Designing a minibinder against shikimate kinase

The target is shikimate kinase: MKKIILLGYMGCGKSTIAKTLSKNIGVPFVDLDQYIEKKANSSINAIFEQRGEIHFRKLEHQAFVELLNSSEPMIIGLGGGTPCYANNHELLIGENVLSVYLKASIQTLFDRLSLNKSKRPLIADKSDDELKEFIAMHLFERSFYYNQAQFTVPVDDKTIDQTVLDIVATLA

The starting binder is: QVTKEQLIEYMASEVEEYEELGLFEQYVKYAKRMIKKEFPDPDDAGILEEALDLLEELVAAYKKQ

The predicted pose of the binder on its target:
């Protein structure tokens, strides 16, 4: 059964795009971070604080493999760090896997994240100048792994509906 | 398995965006840091040095434009 993987940096619009895609093609959406939280009966922040990052990345890898091995078709939304750890980028390629990097420019990410940074622990305390430089640095380290996706779909200057249509085009 | 060629190709693809944002010095710093993180094993010291040399060539070539 085909798994559609959506990945991208925080602020790329992944959740909204995934929900709209799910509705458009009739395939359920699973957010990997929410799936981990449900299985662990704990928030990701609590897992990091209480058990540490190595423990979380092990849970994350295990959960990702579990979803990929399920018998049902699904759209899997990855956390922004998921591709970058535990060789998870290798899981973006496979016989029954279609992976899409939702690519936003640094400027688009800055514009979106500055509006609501208090809800994201990694950036909550950053000034605008600090935020832009953090995005630039953090994305530089991560986008190498994001580029391992089979397809890249730019999100800059597009509506959610247009982006979903572009994703659907990769499914053909 | 990340290779030095994959890293340098990636870095070459990114340089223009960072330079246009006024972040070229930061880009060089980020690139060096990434290379060091990807080849931490002492047995990879040769690959690490080759990757750093290739980055220096990329940076030098870009500055001459």
């Amino acid at each position: 059964m085909k798994k559609i993987i959506l990945l991208g940096y925080m602020g790329c619009g992944k959740s909204t795009i995934a929900k709209t895609l799910s509705k458009n093609i009739g395939v359920p959406f699973v957010d990997l971070d929410q799936y981990i939280e449900k299985k662990a009966n704990s928030s990701i922040n609590a897992i990091f604080e209480q058990r540490g990052e190595i423990h979380f990345r092990k849970l994350e890898h295990q959960a990702f493999v579990e979803l990929l091995n399920s018998s049902e078709p699904m759209i899997i939304g990855l956390g922004g760090g998921t591709p970058c750890y535990a060789n998870n980028h290798e899981l973006l390629i496979g016989e029954n896997v279609l992976s899409v990097y939702l690519k936003a420019s640094i400027q688009t990410l800055f514009d979106r994240l500055s509006l609501n940074k208090s809800k994201r622990p990694l950036i909550a305390d950053k000034s605008d100048d600090e935020l832009k430089e953090f995005i630039a640095m953090h994305l530089f380290e991560r986008s190498f792994y994001y580029n391992q996706a089979q397809f890249t779909v730019p999100v800059d200057d597009k509506t959610i509906d247009q982006t979903v249509l572009d994703i659907v085009a990769t499914l053909a | 398995q990340v290779t030095k060629e994959q890293l340098i190709e990636y870095m070459a693809s990114e340089v223009e965006e960072y330079e246009e944002l006024g972040l070229f010095e930061q880009y060089v710093k980020y690139a060096k840091r990434m290379i060091k993180k990807e080849f931490p094993d002492p047995d990879d010291a040769g690959i690490l040095e080759e990757a750093l040399d290739l980055l220096e060539e990329l940076v030098a070539a870009y500055k001459k434009q």

All structures here are computed, and every statement about binding is a prediction drawn from a modeled interface, not a measurement.

The first variant carries V2M, in the loop at the binder's N-terminus, where the valine rests against the target's Phe144. It is predicted to bind far worse than the starting binder, which remains the working design. The methionine still reaches Phe144, but binder Leu7 loses its contact with that ring. A longer side chain may disturb how the two share it, though that is a small change for so large a drop.

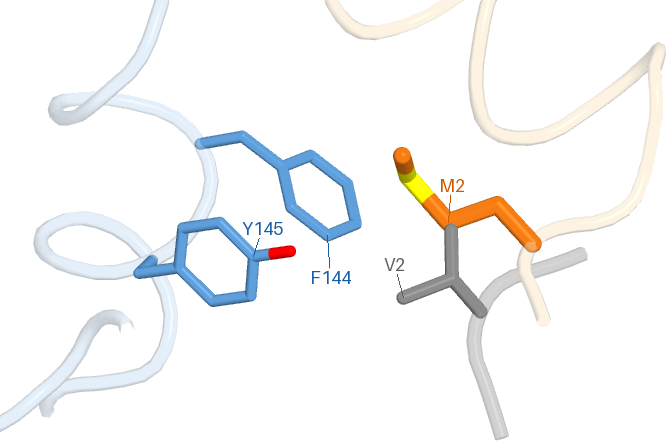
V2M beside target Phe144 and Tyr145, with the old side chain in gray, the new one in orange and the target's residues in blue. Throughout, dashed lines are the polar contacts of just the one model drawn; the description keeps to bonds found in a majority of the models.

Y27W changes a tyrosine in the binder's second helix that lies against target Phe140. The edit is predicted to improve binding and joins the working design. Tryptophan keeps the Phe140 contact, and binder Glu14 gains a salt bridge to target Lys103. The broader ring probably covers the hydrophobic phenylalanine more fully.

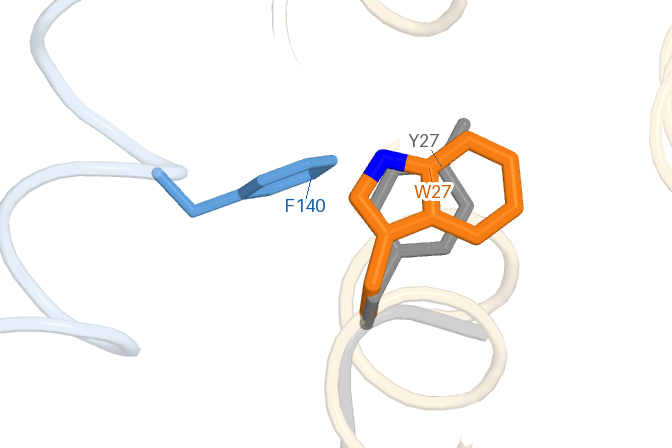
Y27W with target Phe140.

W27L puts leucine in place of that tryptophan against Phe140. This variant ranks far lower, so Trp27 stays. Leucine still touches the target ring, and binder Glu14 now does too, giving up its salt bridge, while binder Tyr18 loses a hydrogen bond to the Phe140 backbone. With tryptophan ahead of tyrosine and leucine well behind, the position seems to reward a large aromatic face.

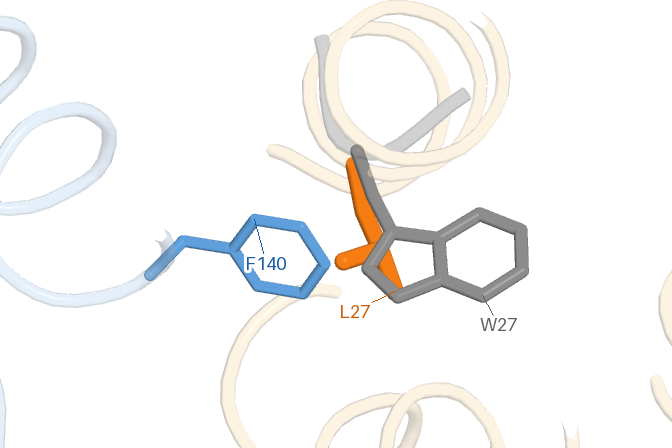
W27L with target Phe140.

Y10I and E17L come together in the binder's first helix. Tyr10 lies against target Phe140, Ser143 and Phe144, hydrogen bonding to Ser143 and the Phe140 backbone; Glu17 touches target Ile106 and bonds to its backbone. The pair is predicted to be severely damaging and is dropped. The binder cannot be placed reliably, so there are no new contacts to read. Neither new side chain can form hydrogen bonds, a plausible cause, but the blame cannot be divided here.

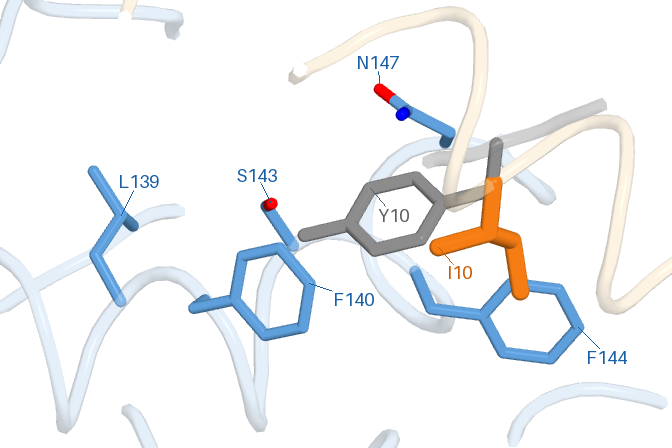
Y10I, with the variant laid onto the earlier design's pose, near target Leu139, Phe140, Ser143, Phe144 and Asn147.

A31L enlarges an alanine in the second helix that sits directly against target Phe140. The variant underperforms badly in silico and is set aside. It again yields no trustworthy model of the complex. Most likely there is room for only a methyl group here, and leucine crowds either Phe140 or the binder side chains around it.

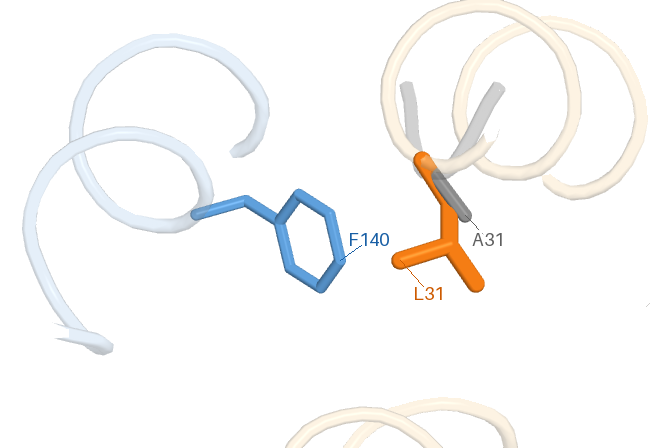
A31L with target Phe140.

The next variant combines E9N with Y10H. Binder Glu9 has no lasting contact with the target, whereas Tyr10 spans target Phe140, Ser143 and Phe144. Together the edits are predicted to impair binding, and neither is kept. Asn9 stays clear of the target, and His10 hydrogen bonds to Ser143, Asn147 and the Phe144 backbone but leaves Phe140. Binder Ala31 also loses Phe140, and Glu14 trades target Lys103 for Ser143. A looser hold on Phe140 may be the cost, although either edit could be responsible.

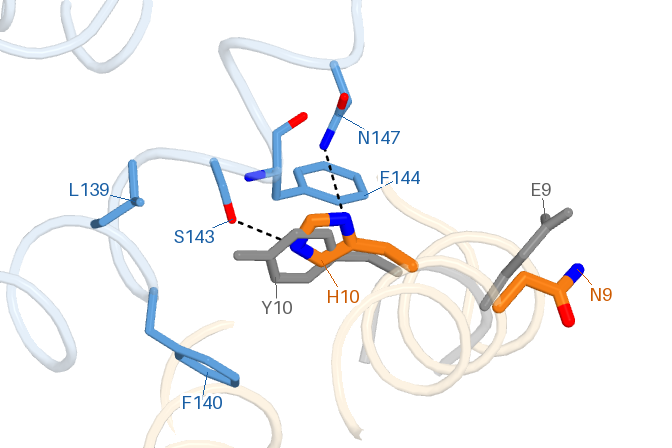
Y10H and E9N with target Leu139, Phe140, Ser143, Phe144 and Asn147.

R33Q replaces an arginine in the second helix that forms a salt bridge with target Glu141. The edit is predicted to be tolerated, with essentially no change, and the working design keeps its arginine. Glutamine finds no stable partner on the target. The bridge evidently adds little, perhaps because binder Lys37 also pairs with Glu141.

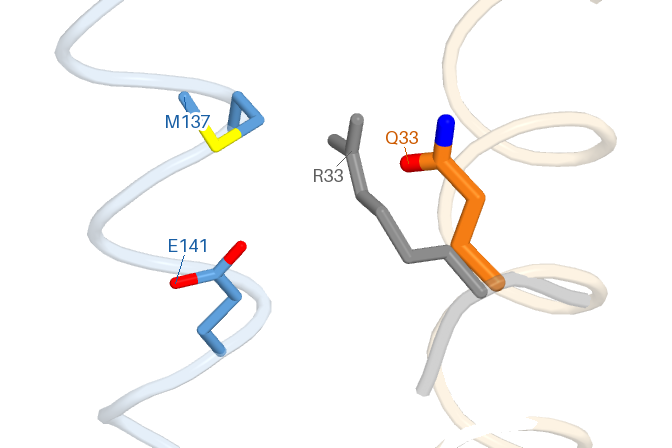
R33Q with target Met137 and Glu141.

E14L and M34F alter one position in each helix. Glu14 makes the salt bridge to target Lys103, and Met34 lies across target Phe140 and Phe144. The variant outperforms the working design in silico, and both edits are carried forward. Leu14 now meets Phe140, while Phe34 touches both phenylalanines and Glu141. Binder Tyr10 gains a hydrogen bond to the Phe144 backbone and Tyr30 one to target Glu133, though Gln6 leaves Phe144 and Tyr18 loses its bond to the Phe140 backbone. More hydrophobic cover for the target's rings seems to outweigh the lost salt bridge, but neither edit can be credited alone.

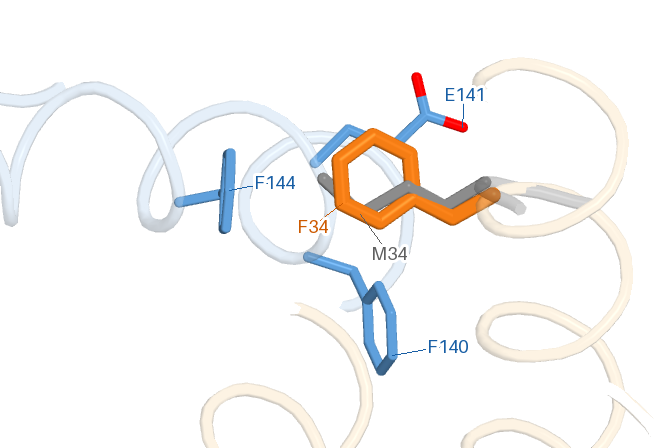
M34F with target Phe140, Glu141 and Phe144.

Q26N shortens a glutamine in the second helix that leans on target Glu133. Binding is predicted to be worse, so Gln26 stays. Asparagine hydrogen bonds to Glu133, and binder Val2, Leu23 and Trp27 pick up contacts, but Tyr10 loses Phe144 and its bonds to the target backbone. The shorter side chain may draw the binder into a slightly different seating, at the first helix's expense.

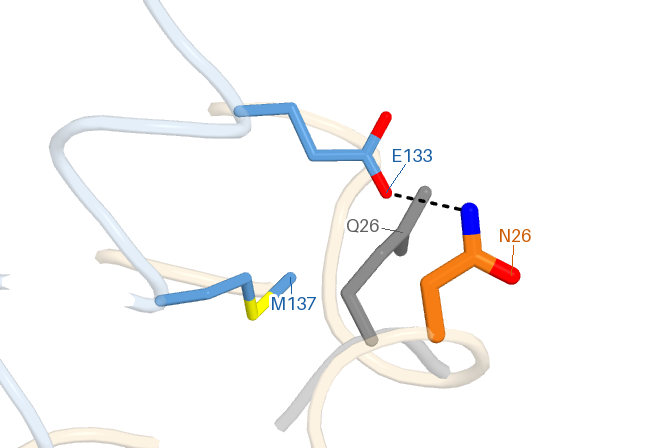
Q26N with target Glu133 and Met137.

L7M and Y10K change two first-helix residues that touch target Phe144, with Tyr10 also contacting Phe140 and Ser143. This variant ranks far lower and is discarded. No dependable binding geometry emerges. A flexible, charged lysine is probably a poor substitute for a ring beside two phenylalanines, although the methionine may contribute.

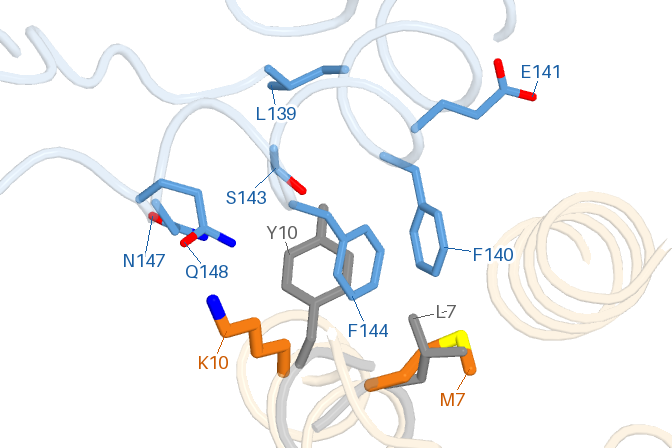
Y10K and L7M with target Leu139, Phe140, Glu141, Ser143, Phe144, Asn147 and Gln148.

L7M appears again with Y10F, changing the same leucine against target Phe144 and removing only the hydroxyl from the hydrogen-bonding tyrosine. The combination is predicted to bind worse than the working design and is not kept. Phe10 preserves the ring's contacts but none of its hydrogen bonds, and Met7 drifts off the target. Binder Met11 also loses Phe140, and Tyr30 its bond to target Glu133. A ring alone may be insufficient at position 10, though the two edits are not separated.

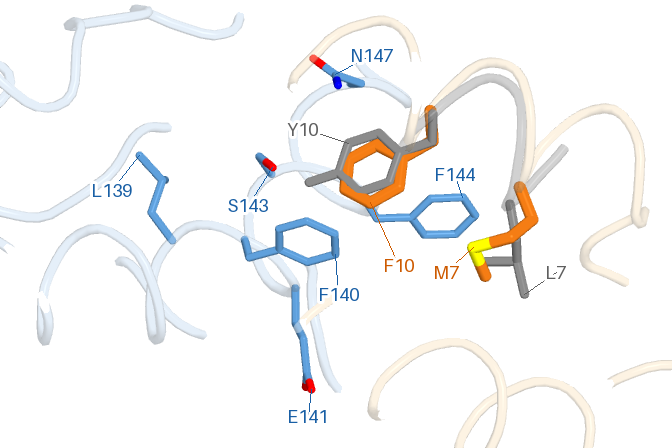
Y10F and L7M with target Leu139, Phe140, Glu141, Ser143, Phe144 and Asn147.

Y10I by itself removes both the ring that lies along target Phe140, Ser143 and Phe144 and the hydroxyl that bonds there. It is predicted to impair binding greatly, and the tyrosine stays. Isoleucine reaches only Phe144 and Asn147, without hydrogen bonds. Some contacts form elsewhere, but binder Tyr30 lets go of target Glu133 and Ala136. Hydrophobic bulk apparently cannot replace a flat, polar side chain here.

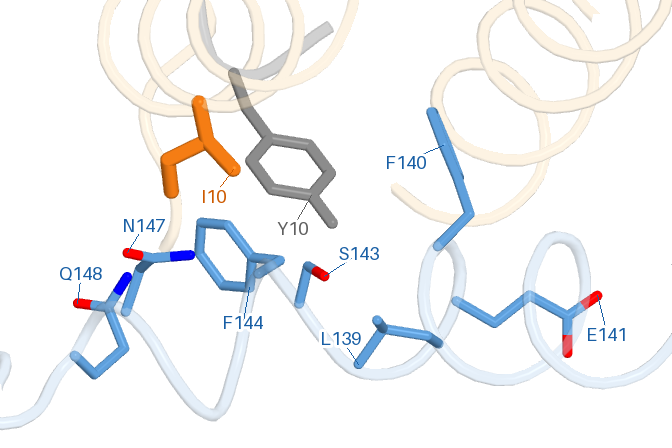
Y10I with target Leu139, Phe140, Glu141, Ser143, Phe144, Asn147 and Gln148.

Y10H, now alone, puts a smaller ring in place of the tyrosine that bonds to target Ser143 and the backbone of Phe140 and Phe144. The edit is predicted to be advantageous and enters the working design. His10 retains the bond to the Phe140 backbone and lies against Ser143 and Phe144, and binder Gln6 returns to Phe144. A compact ring that can still hydrogen bond seems to fit well. The earlier histidine variant included E9N and lacked Leu14 and Phe34, and either difference could explain its lower rank.

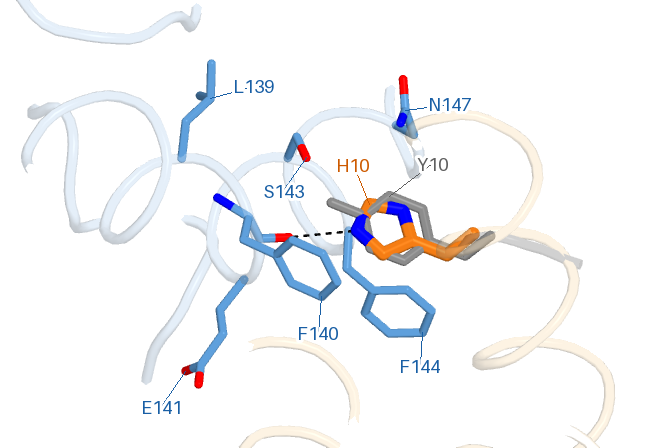
Y10H with target Leu139, Phe140, Glu141, Ser143, Phe144 and Asn147.

F34Y adds a hydroxyl to the binder ring that touches target Phe140, Glu141 and Phe144. The variant underperforms in silico, so Phe34 remains. Tyrosine has the same neighbors and gains no hydrogen bond, while binder Leu7 loses Phe144 and Glu38 loses its bond to target Tyr145. The unpartnered hydroxyl probably nudges this end of the interface apart.

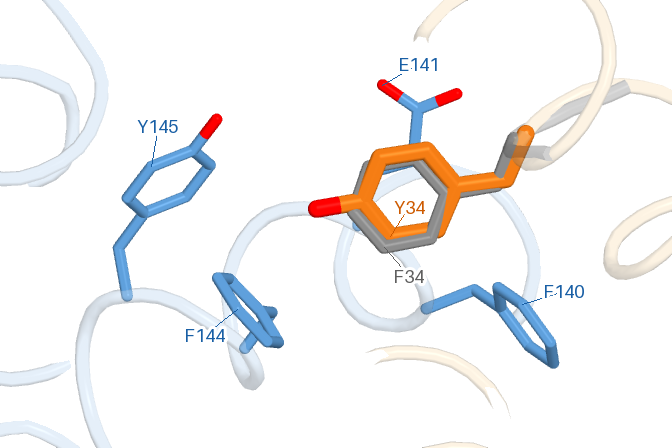
F34Y with target Phe140, Glu141, Phe144 and Tyr145.

L21Q makes a first-helix residue polar where it rests on target Ile106. The variant ranks about level with the working design and is not adopted. Glutamine keeps the Ile106 contact and hydrogen bonds to target Lys132, and binder Glu17 reaches Ser105. This edge of the site appears to accept either chemistry.

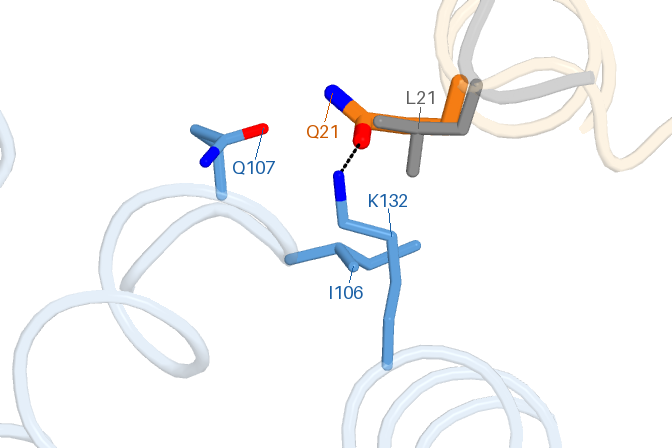
L21Q with target Ile106, Gln107 and Lys132.

A31L returns in the updated working design, again replacing the alanine against target Phe140. It is predicted to bind far worse and is rejected. As before, the complex cannot be modeled with confidence, which suggests that the surrounding edits have opened no extra room.

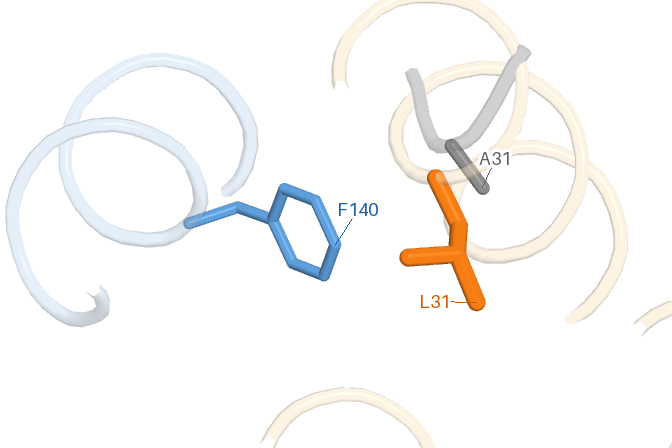
A31L beside target Phe140.

L23M and Q26E lie in the second helix, where Leu23 only grazes target Ala136 and Gln26 touches Glu133. The pair ranks lower and is left behind. Met23 reaches target Lys132 and Glu133, while Glu26 touches Met137 and brings its negative charge close to that of Glu133. The binder's N-terminal end gains contacts, but Tyr18 loses Phe140 and Tyr30 loses Ala136. Charge repulsion is a reasonable suspect, though the methionine is not ruled out.

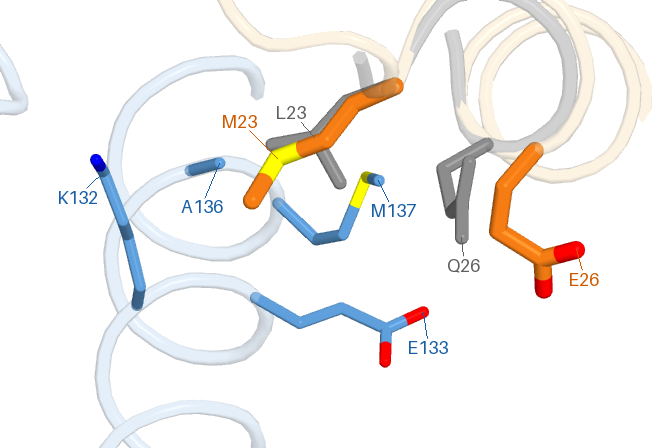
L23M and Q26E with target Lys132, Glu133, Ala136 and Met137.

Y18M and Y30V replace a tyrosine in each helix. Both touch target Ala136 and Phe140; Tyr18 also meets Ile106 and bonds to the Ala136 backbone, while Tyr30 meets Met137 and bonds to Glu133. The edits are predicted to be heavily damaging, and both tyrosines stay. Met18 holds only Ala136, Val30 touches Met137, Phe140 and Glu141, and binder Glu17 loses its bond to the Ile106 backbone. Losing broad rings together with their hydrogen bonds likely explains the fall, with each edit's share unknown.

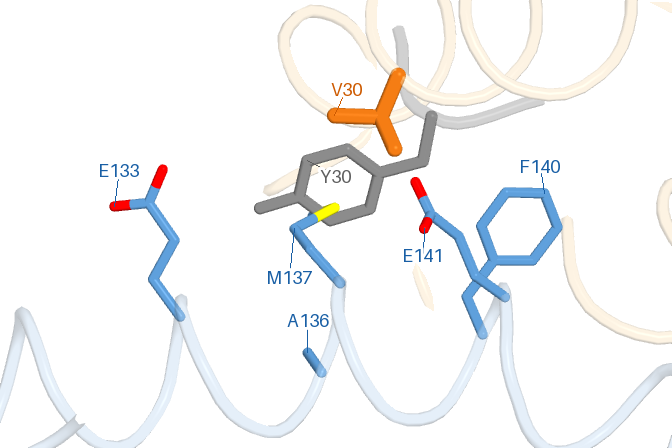
Y30V with target Glu133, Ala136, Met137, Phe140 and Glu141.

L7V trims the first-helix leucine that touches target Phe144. Predicted binding is about the same, and the working design keeps Leu7. Valine makes no consistent contact with the target, so this particular contact seems dispensable.

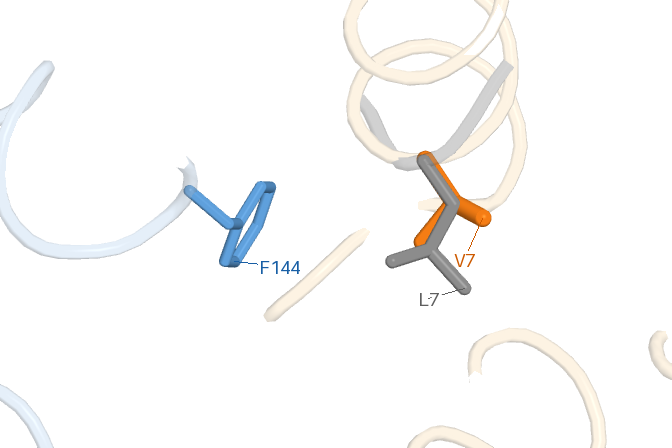
L7V with target Phe144.

The best design overall carries Y10H, E14L, Y27W and M34F. It has a confidently modeled interface and is predicted to bind far better than the starting binder.

Its sequence is: QVTKEQLIEHMASLVEEYEELGLFEQWVKYAKRFIKKEFPDPDDAGILEEALDLLEELVAAYKKQ

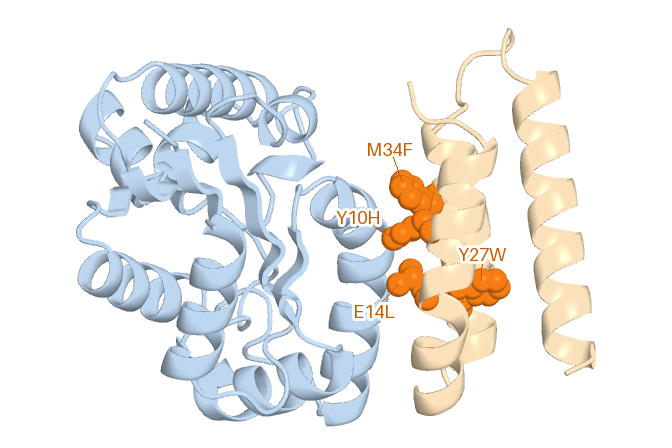
The final complex, with the target in pale blue, the binder in pale orange and the side chains that differ from the start as orange spheres.

The predictions favor a binder that encloses the target's Phe140 and Phe144 in closely fitted, mostly hydrophobic side chains. On the binder, that means a large aromatic at 27, a small residue at 31, and leucine at 14 together with phenylalanine at 34. Position 10 does best with a ring that can hydrogen bond, and histidine leads in the final context. Valine is preferred to methionine at 2, glutamine to asparagine at 26, and the tyrosines at 18 and 30 are worth keeping as a pair. Binder positions 7, 21 and 33 allow some latitude.

The models disfavor added bulk at 31, a hydroxyl at 34 and the loss of the ring at 10 or 27, and probably also a negative charge facing target Glu133. Extra polar contacts at the edges do little for predicted binding unless the fit around the two target phenylalanines is preserved.